Nanobody substitutions against a Levilactobacillus PTS EIIA type-2 domain

A phenylalanine on one of the target's helices marked this site, with the start of the target's chain on one side and an acidic stretch on the other. The target was a PTS EIIA type-2 domain-containing protein from Levilactobacillus, possibly a single domain of it. Structures and outcomes were all computed, and no binding was measured.

Target sequence: MNDVQGTQAILVKRHLTKQQLFKRVCQALGDQAVITEPEVAVAALEERERLAETLITERVAMPHCQSAVIKQSKVVLVNCKRFPITWDDVGHQVEGLVILLLAKDAPQDQLQRITDFVRQLADSDVADSLFEEEPTAADSIEI

Starting nanobody: DVQLQASGGGSVQAGGSLRLSCVASQNIRSFKYTGWYRQVPGSQRERVALILGNSILYAGSVEGRFTISRDNAKNSIYLQMNNLKPEDSAVYYCRASSSGNYWGQGTQVTVSS

Modelled complex:
């Protein structure tokens, strides 16, 4: 069994658009020195969103990017169940996000652990389970 | 219906170790996910560690100090807790999920400074 490592919990406490969510997440990780230039990371996430949908279940999306401004790869678990976010042009509301922020030079074993984790999310019960419980203030950033 | 029996809690000084055990009434390989949660009175329950197939997730506050594992032959899930801190004091619950969600009865962990 393989520890994914480096997960970050975020709790959404207000109504946000997708763009507002990306800005707040990247700023918070910038404040922790995980991202050197938050605005560049936001642009990378937005560019990926324009290429194809990132929904993985009816209520969970997996936005992702790889960028030189990401100093440490992170799996960010965003709980937005109380304040769902409109995720696409047809109005799908997401209750949870698995945001993958990948460093350009991440070790191959770390990339494999993240890939194995992502494969588990193909089961919608597994993906949805990540967001059933709100994280505590001790373990989360609130946005 | 699945029954989960949690044990191994107790009182330790900061820096100490405890090992929690959770025995399931059926084959734990049939579960989609299993894990440990904790709750301090007056607070919401929080996820501590989770096994999803071959993948493990830890809460940031316990990463590097706690280790979740399972023994399929004993239908058991374990939480090894090292370098314990007063903020780790809580009732710890094991959980298993398949088509339904099942919770152990909890075991108290108390860490004194």
């Amino acid at each position: 069994m393989n520890d994914v490592q480096g997960t970050q919990a975020i709790l959404v406490k207000r109504h946000l658009t997708k763009q507002q969510l990306f800005k707040r997440v990247c700023q918070a990780l910038g404040d922790q020195a995980v991202i050197t230039e938050p605005e560049v990371a936001v642009a990378a996430l937005e560019e990926r969103e324009r290429l194809a949908e990132t929904l993985i279940t009816e209520r969970v999306a997996m936005p992702h990017c790889q960028s030189a401004v990401i100093k440490q790869s992170k799996v960010v678990l965003v709980n937005c169940k109380r304040f769902p976010i409109t995720w696409d042009d047809v109005g799908h509301q997401v209750e949870g996000l698995v945001i993958l922020l990948l460093a350009k030079d991440a070790p191959q074993d770390q990339l494999q652990r993240i890939t194995d984790f992502v494969r588990q999310l193909a089961d919608s019960d597994v993906a949805d389970s990540l967001f059933e419980e709100e994280p505590t203030a001790a373990d989360s950033i609130e946005i | 219906d699945v029954q989960l029996q949690a044990s191994g809690g107790g009182s330790v000084q900061a820096g100490g170790s405890l090992r929690l055990s959770c025995v399931a009434s059926q084959n734990i390989r049939s579960f989609k996910y299993t894990g440990w949660y904790r709750q301090v009175p007056g607070s919401q329950r929080e996820r501590v560690a989770l096994i999803l197939g071959n993948s493990i997730l830890y809460a940031g506050s316990v990463e590097g100090r706690f280790t979740i594992s399972r023994d399929n032959a004993k239908n058991s899930i374990y939480l090894q807790m090292n370098n314990l801190k007063p903020e780790d004091s809580a009732v710890y619950y094991c959980r298993a999920s398949s088509s339904g969600n099942y919770w152990g009865q909890g075991t108290q962990v108390t860490v004194s400074s």

Numbering ran sequentially along each chain, without an antibody scheme. At the start, the binder's CDR2 lay against target F117 and made backbone hydrogen bonds with target N2 and V4. In CDR1, K32 formed salt bridges with target D123 and D125, while framework residues reached target L130, E133, T136 and D139. Each trial altered the best design so far, called the incumbent.

Trial 1. Under S55L and I56Y, predicted affinity for the target fell sharply. In CDR2, S55 had packed against target F117 and hydrogen-bonded to its backbone, while I56 rested on target M1 and paired with the N2 and V4 backbone. The variant had no reliable pose. Losing the serine hydroxyl or adding bulk could each have been responsible.

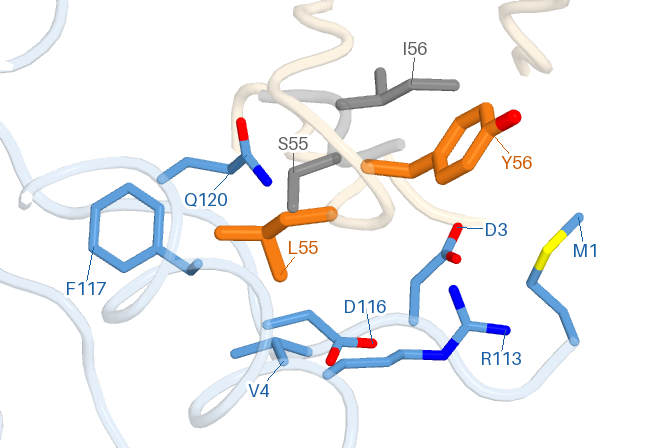
S55L and I56Y near target M1, V4 and F117, with old side chains in gray, new ones in orange and target residues in blue. Here and below, any dashes link polar atoms that lie close in one sampled model; some don't hold up in repeat predictions, and the text doesn't count them.

Trial 2. The S30T and L52M variant seemed, in prediction, to bind much more strongly than the incumbent, and replaced it. CDR1 position 30 made no lasting target contact before or after. In CDR2, methionine packed against target F117, Q120 and V126 as leucine had, while binder S55 lost its packing on F117. A flexible, unbranched chain may have fitted this largely hydrophobic patch better, but neither substitution was tested alone.

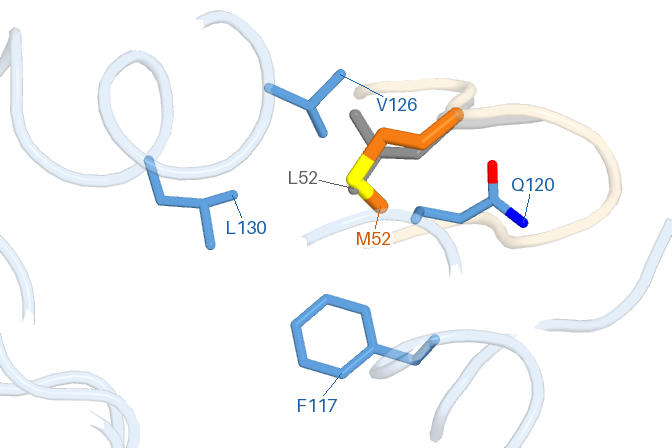
L52M with target F117, Q120, V126 and L130.

Trial 3. Due to I56F, the modelled interaction was severely undermined. Phenylalanine kept the backbone hydrogen bond to target V4 but lost the one to N2, and packed on N2 instead of M1. Binder I51 and R70 also lost M1, and N54 lost its bond to N2. The ring apparently displaced the target's N-terminus.

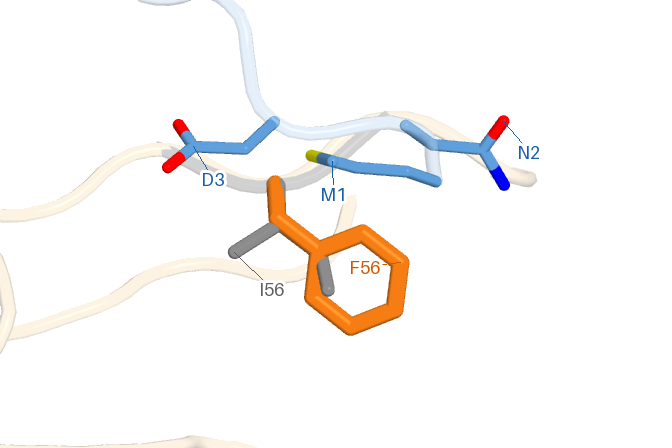
I56F with target M1, N2 and D3.

Trial 4. For K32R with M52L, the prediction was a large regression from the incumbent. K32 had bridged to target D123 and D125, and M52 had covered target F117, Q120 and V126. Although charge and hydrophobicity were conserved, no dependable pose emerged, and this trial could not apportion the loss.

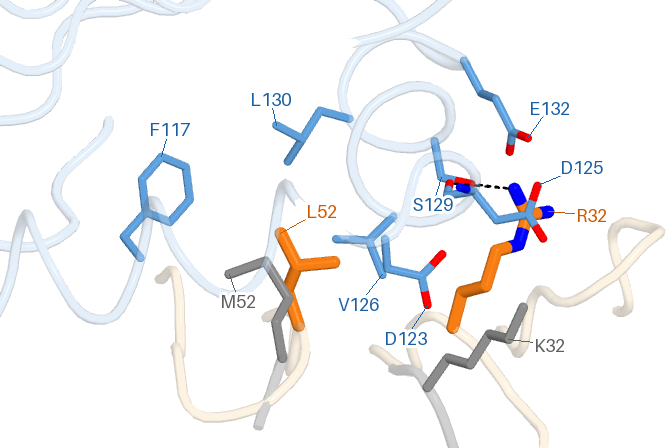
K32R and M52L with target F117, D123, D125 and V126.

Trial 5. With N54A, binding was expected to decrease greatly relative to the incumbent. Alanine preserved this CDR2 position's backbone hydrogen bond with target N2 but lost the packing on M1. Backbone pairing alone was evidently insufficient, and asparagine may also have supported the shape of the turn.

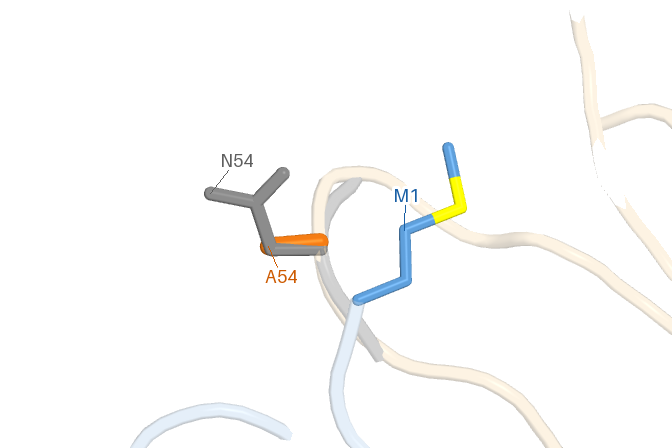
N54A beside target M1.

Trial 6. Under I51Y, computed affinity dropped steeply. I51 in CDR2 had packed against target M1, and with tyrosine the binder could not be placed with confidence. The large, polar-tipped ring probably did not fit where a compact aliphatic chain had met the methionine.

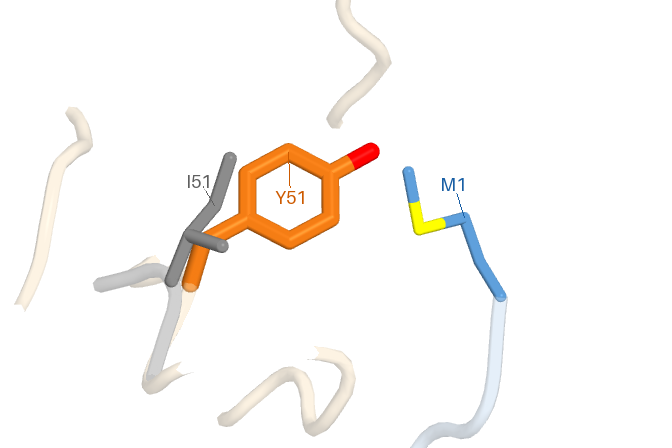
I51Y beside target M1.

Trial 7. The S55G and L57V variant appeared, as modelled, to bind far less strongly than the incumbent. S55 had only grazed the target around F117 in the incumbent, whereas L57, also in CDR2, packed on target strand residues T7 and L77. No convincing pose remained. Glycine may have loosened the loop, or valine may have fallen short of the strands.

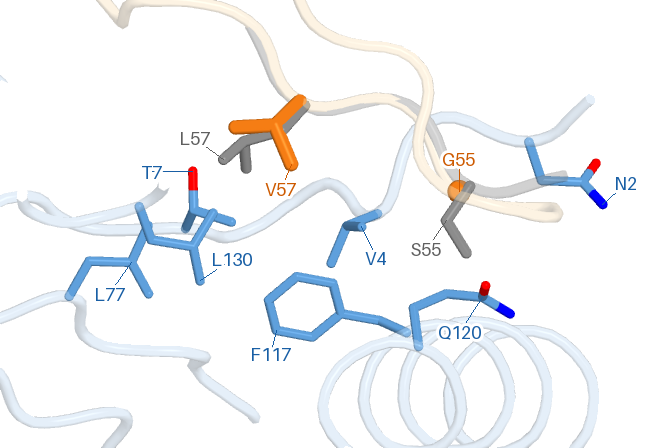
S55G and L57V, laid onto the earlier design's pose, with target V4, T7, L77 and F117.

Trial 8. Due to N54R and I56F, the predicted interaction was badly weakened. The backbone bonds to target N2 and V4 survived, and F56 packed on M1, N2 and D3. R54, however, lacked asparagine's contact with M1 and brought a positive charge close to target R119. Repulsion may have contributed, although I56F had already been very costly alone.

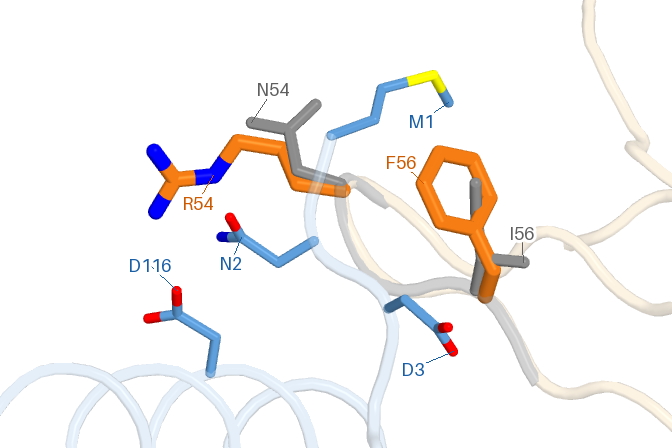
N54R and I56F with target M1, N2, D3 and D116.

Trial 9. For R29L, the prediction was an improvement on the incumbent, and the substitution was carried forward. Neither arginine nor leucine at this CDR1 position touched the target consistently, so the contacts did not explain the gain. An effect on the loop's own conformation was possible.

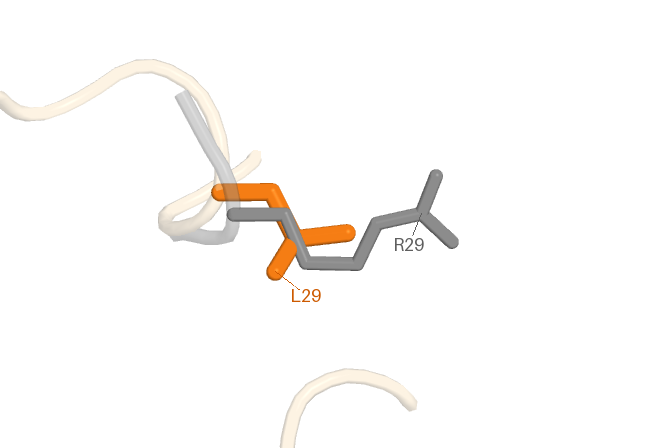
R29L, with no target residue close enough to be drawn.

Trial 10. Once T34M and M52L were introduced, binding was expected to decrease relative to the incumbent. CDR1 position 34 had no persistent target contact in either form, and L52 met the same target residues as M52: F117, Q120 and V126. This fitted a preference for methionine at 52, but an indirect effect of T34M could not be excluded.

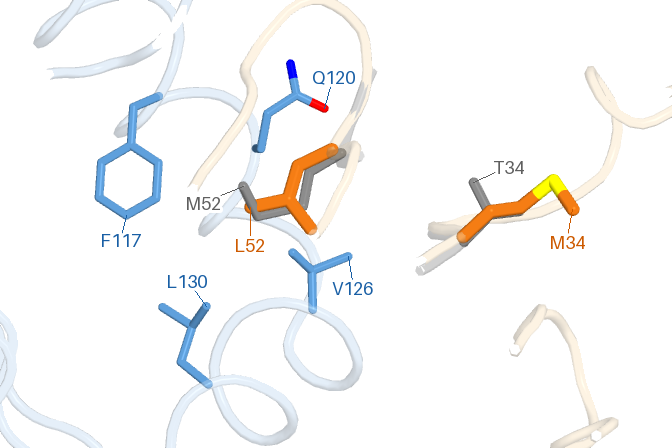
T34M and M52L with target F117, Q120, V126 and L130.

Trial 11. Under K32R alone, predicted affinity went down markedly. Arginine retained the salt bridges to target D123 and D125 and the packing on D125, but no longer packed on D123. Charge was therefore unlikely to be the whole requirement: lysine's slimmer tip may have sat better between the aspartates. This substitution could also have accounted for the loss in trial 4.

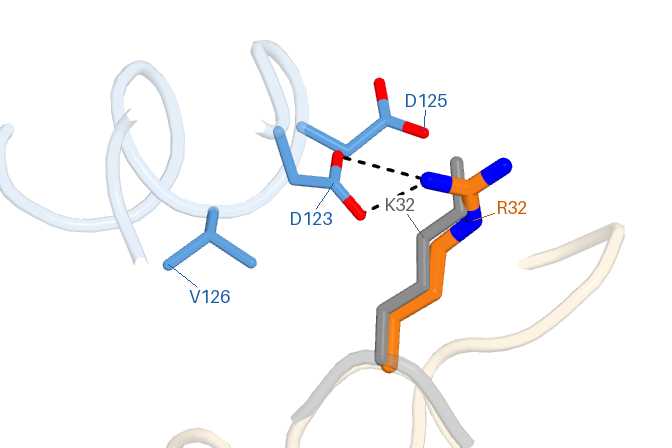
K32R with target D123, D125 and V126.

Trial 12. The L57W variant seemed, by computation, to bind much more weakly than the incumbent. L57 had nestled among target V4, T7, L77 and F117, and tryptophan left no trustworthy pose. This mostly hydrophobic recess probably had room for leucine but not for a rigid indole.

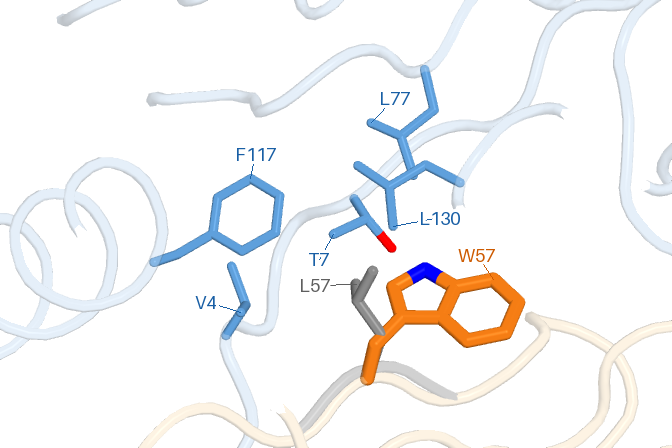
L57W, laid onto the earlier design's pose, with target V4, T7, L77 and F117.

Trial 13. Due to Y33N and M52L, the modelled interaction was heavily undermined, and the pose became uncertain. Y33 in CDR1 had packed on target V126 and S129, beside the patch covered by M52. Leucine at 52 had been compatible with a defined pose before, so suspicion fell on replacing the broad ring with a small polar amide, though that change was not isolated.

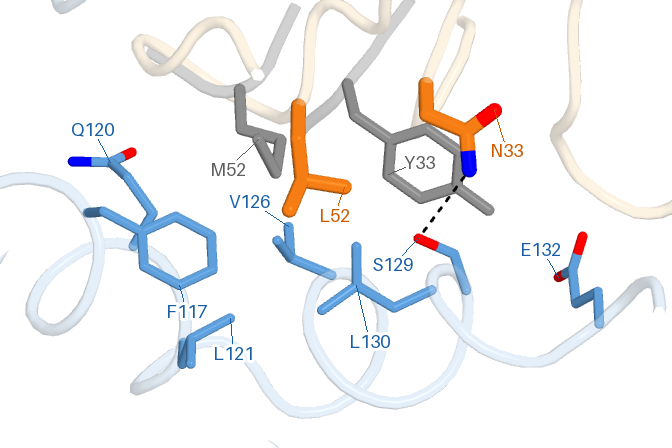
Y33N and M52L with target F117, Q120, V126 and S129.

Trial 14. For S97R with N101D, both in CDR3, the prediction was an improvement, and the variant became the incumbent. S97 had made no stable target contact, whereas R97 packed on target D125 and formed a salt bridge with it. D101, like N101, made no steady contact, and binder R47 gained a hydrogen bond to the target S129 backbone. A longer, positive side chain reaching the acidic patch was a plausible explanation, but the pair shared the credit.

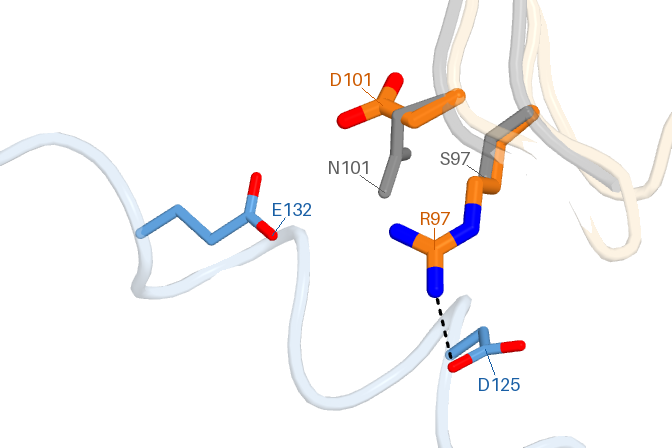
S97R and N101D with target D125 and E132.

Trial 15. With Y33Q and N54V, binding was expected to fall far below that of the incumbent. Q33 still packed on target V126 but traded packing on S129 for a hydrogen bond. V54 kept the backbone bond to target N2 and touched D116 in place of M1. Binder R95 and R97 gained salt bridges to target E133 and E132 respectively, while R45 lost its bridge to E133, R47 its bond to S129 and K32 its packing on D125. The new polar contacts apparently did not make up for what was lost.

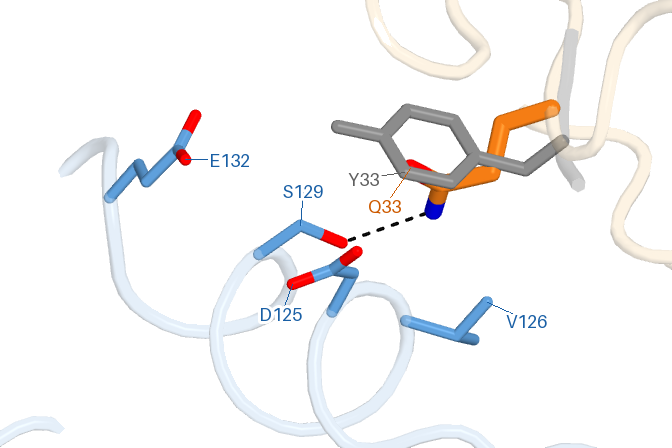
Y33Q with target D125, V126, S129 and E132.

Trial 16. Under I51L and G53F, both in CDR2, computed affinity declined steeply. L51 still packed on target M1, and F53 only brushed M1 and Q120, as glycine had. Nearby, binder N54 lost M1 and S55 lost its hydrogen bond to the F117 backbone. Replacing glycine may have distorted the turn, although I51L could have contributed.

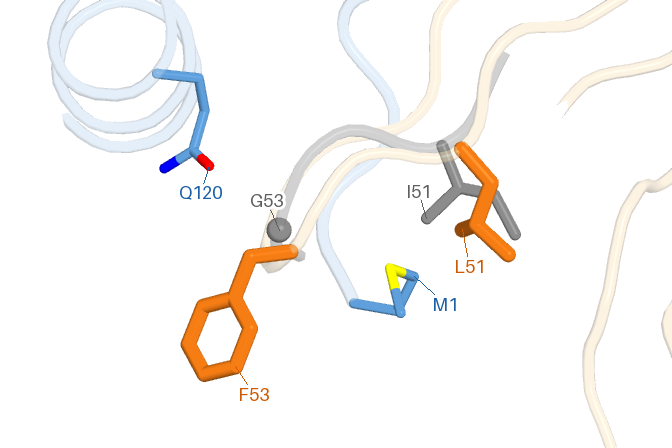
I51L and G53F with target M1 and Q120.

The best design overall came from trial 14 and carried R29L, S30T, L52M, S97R and N101D. It had a confidently modelled interface and was predicted to bind far better than the starting nanobody.

Final nanobody: DVQLQASGGGSVQAGGSLRLSCVASQNILTFKYTGWYRQVPGSQRERVALIMGNSILYAGSVEGRFTISRDNAKNSIYLQMNNLKPEDSAVYYCRARSSGDYWGQGTQVTVSS

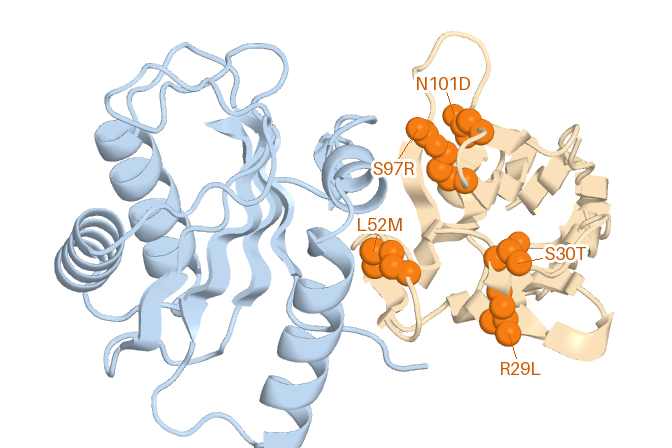
The whole final complex, with the target in pale blue, the binder in pale orange and side chains that differ from the start as orange spheres.

The predictions favored a closely fitted CDR2. That meant compact I51 and I56 against target M1, N54 and I56 pairing with the target's N-terminal backbone, a small hydroxyl at 55 beside target F117, and leucine at 57 against target T7 and L77. Glycine at 53 and methionine at 52, the latter over target F117, Q120 and V126, were also favored, though only on evidence from paired substitutions.

On the acidic side, the predictions favored positive side chains of suitable shape: lysine specifically at 32 for target D123 and D125 and, probably, arginine at 97 for D125. Alongside them, binder R95 and R45 met target E132 and E133, and Y33 supplied an aromatic face for target V126 and S129. The changes to avoid were new aromatic rings in CDR2, replacing N54, shrinking Y33 to an amide, and exchanging K32 for arginine merely because the charge matched.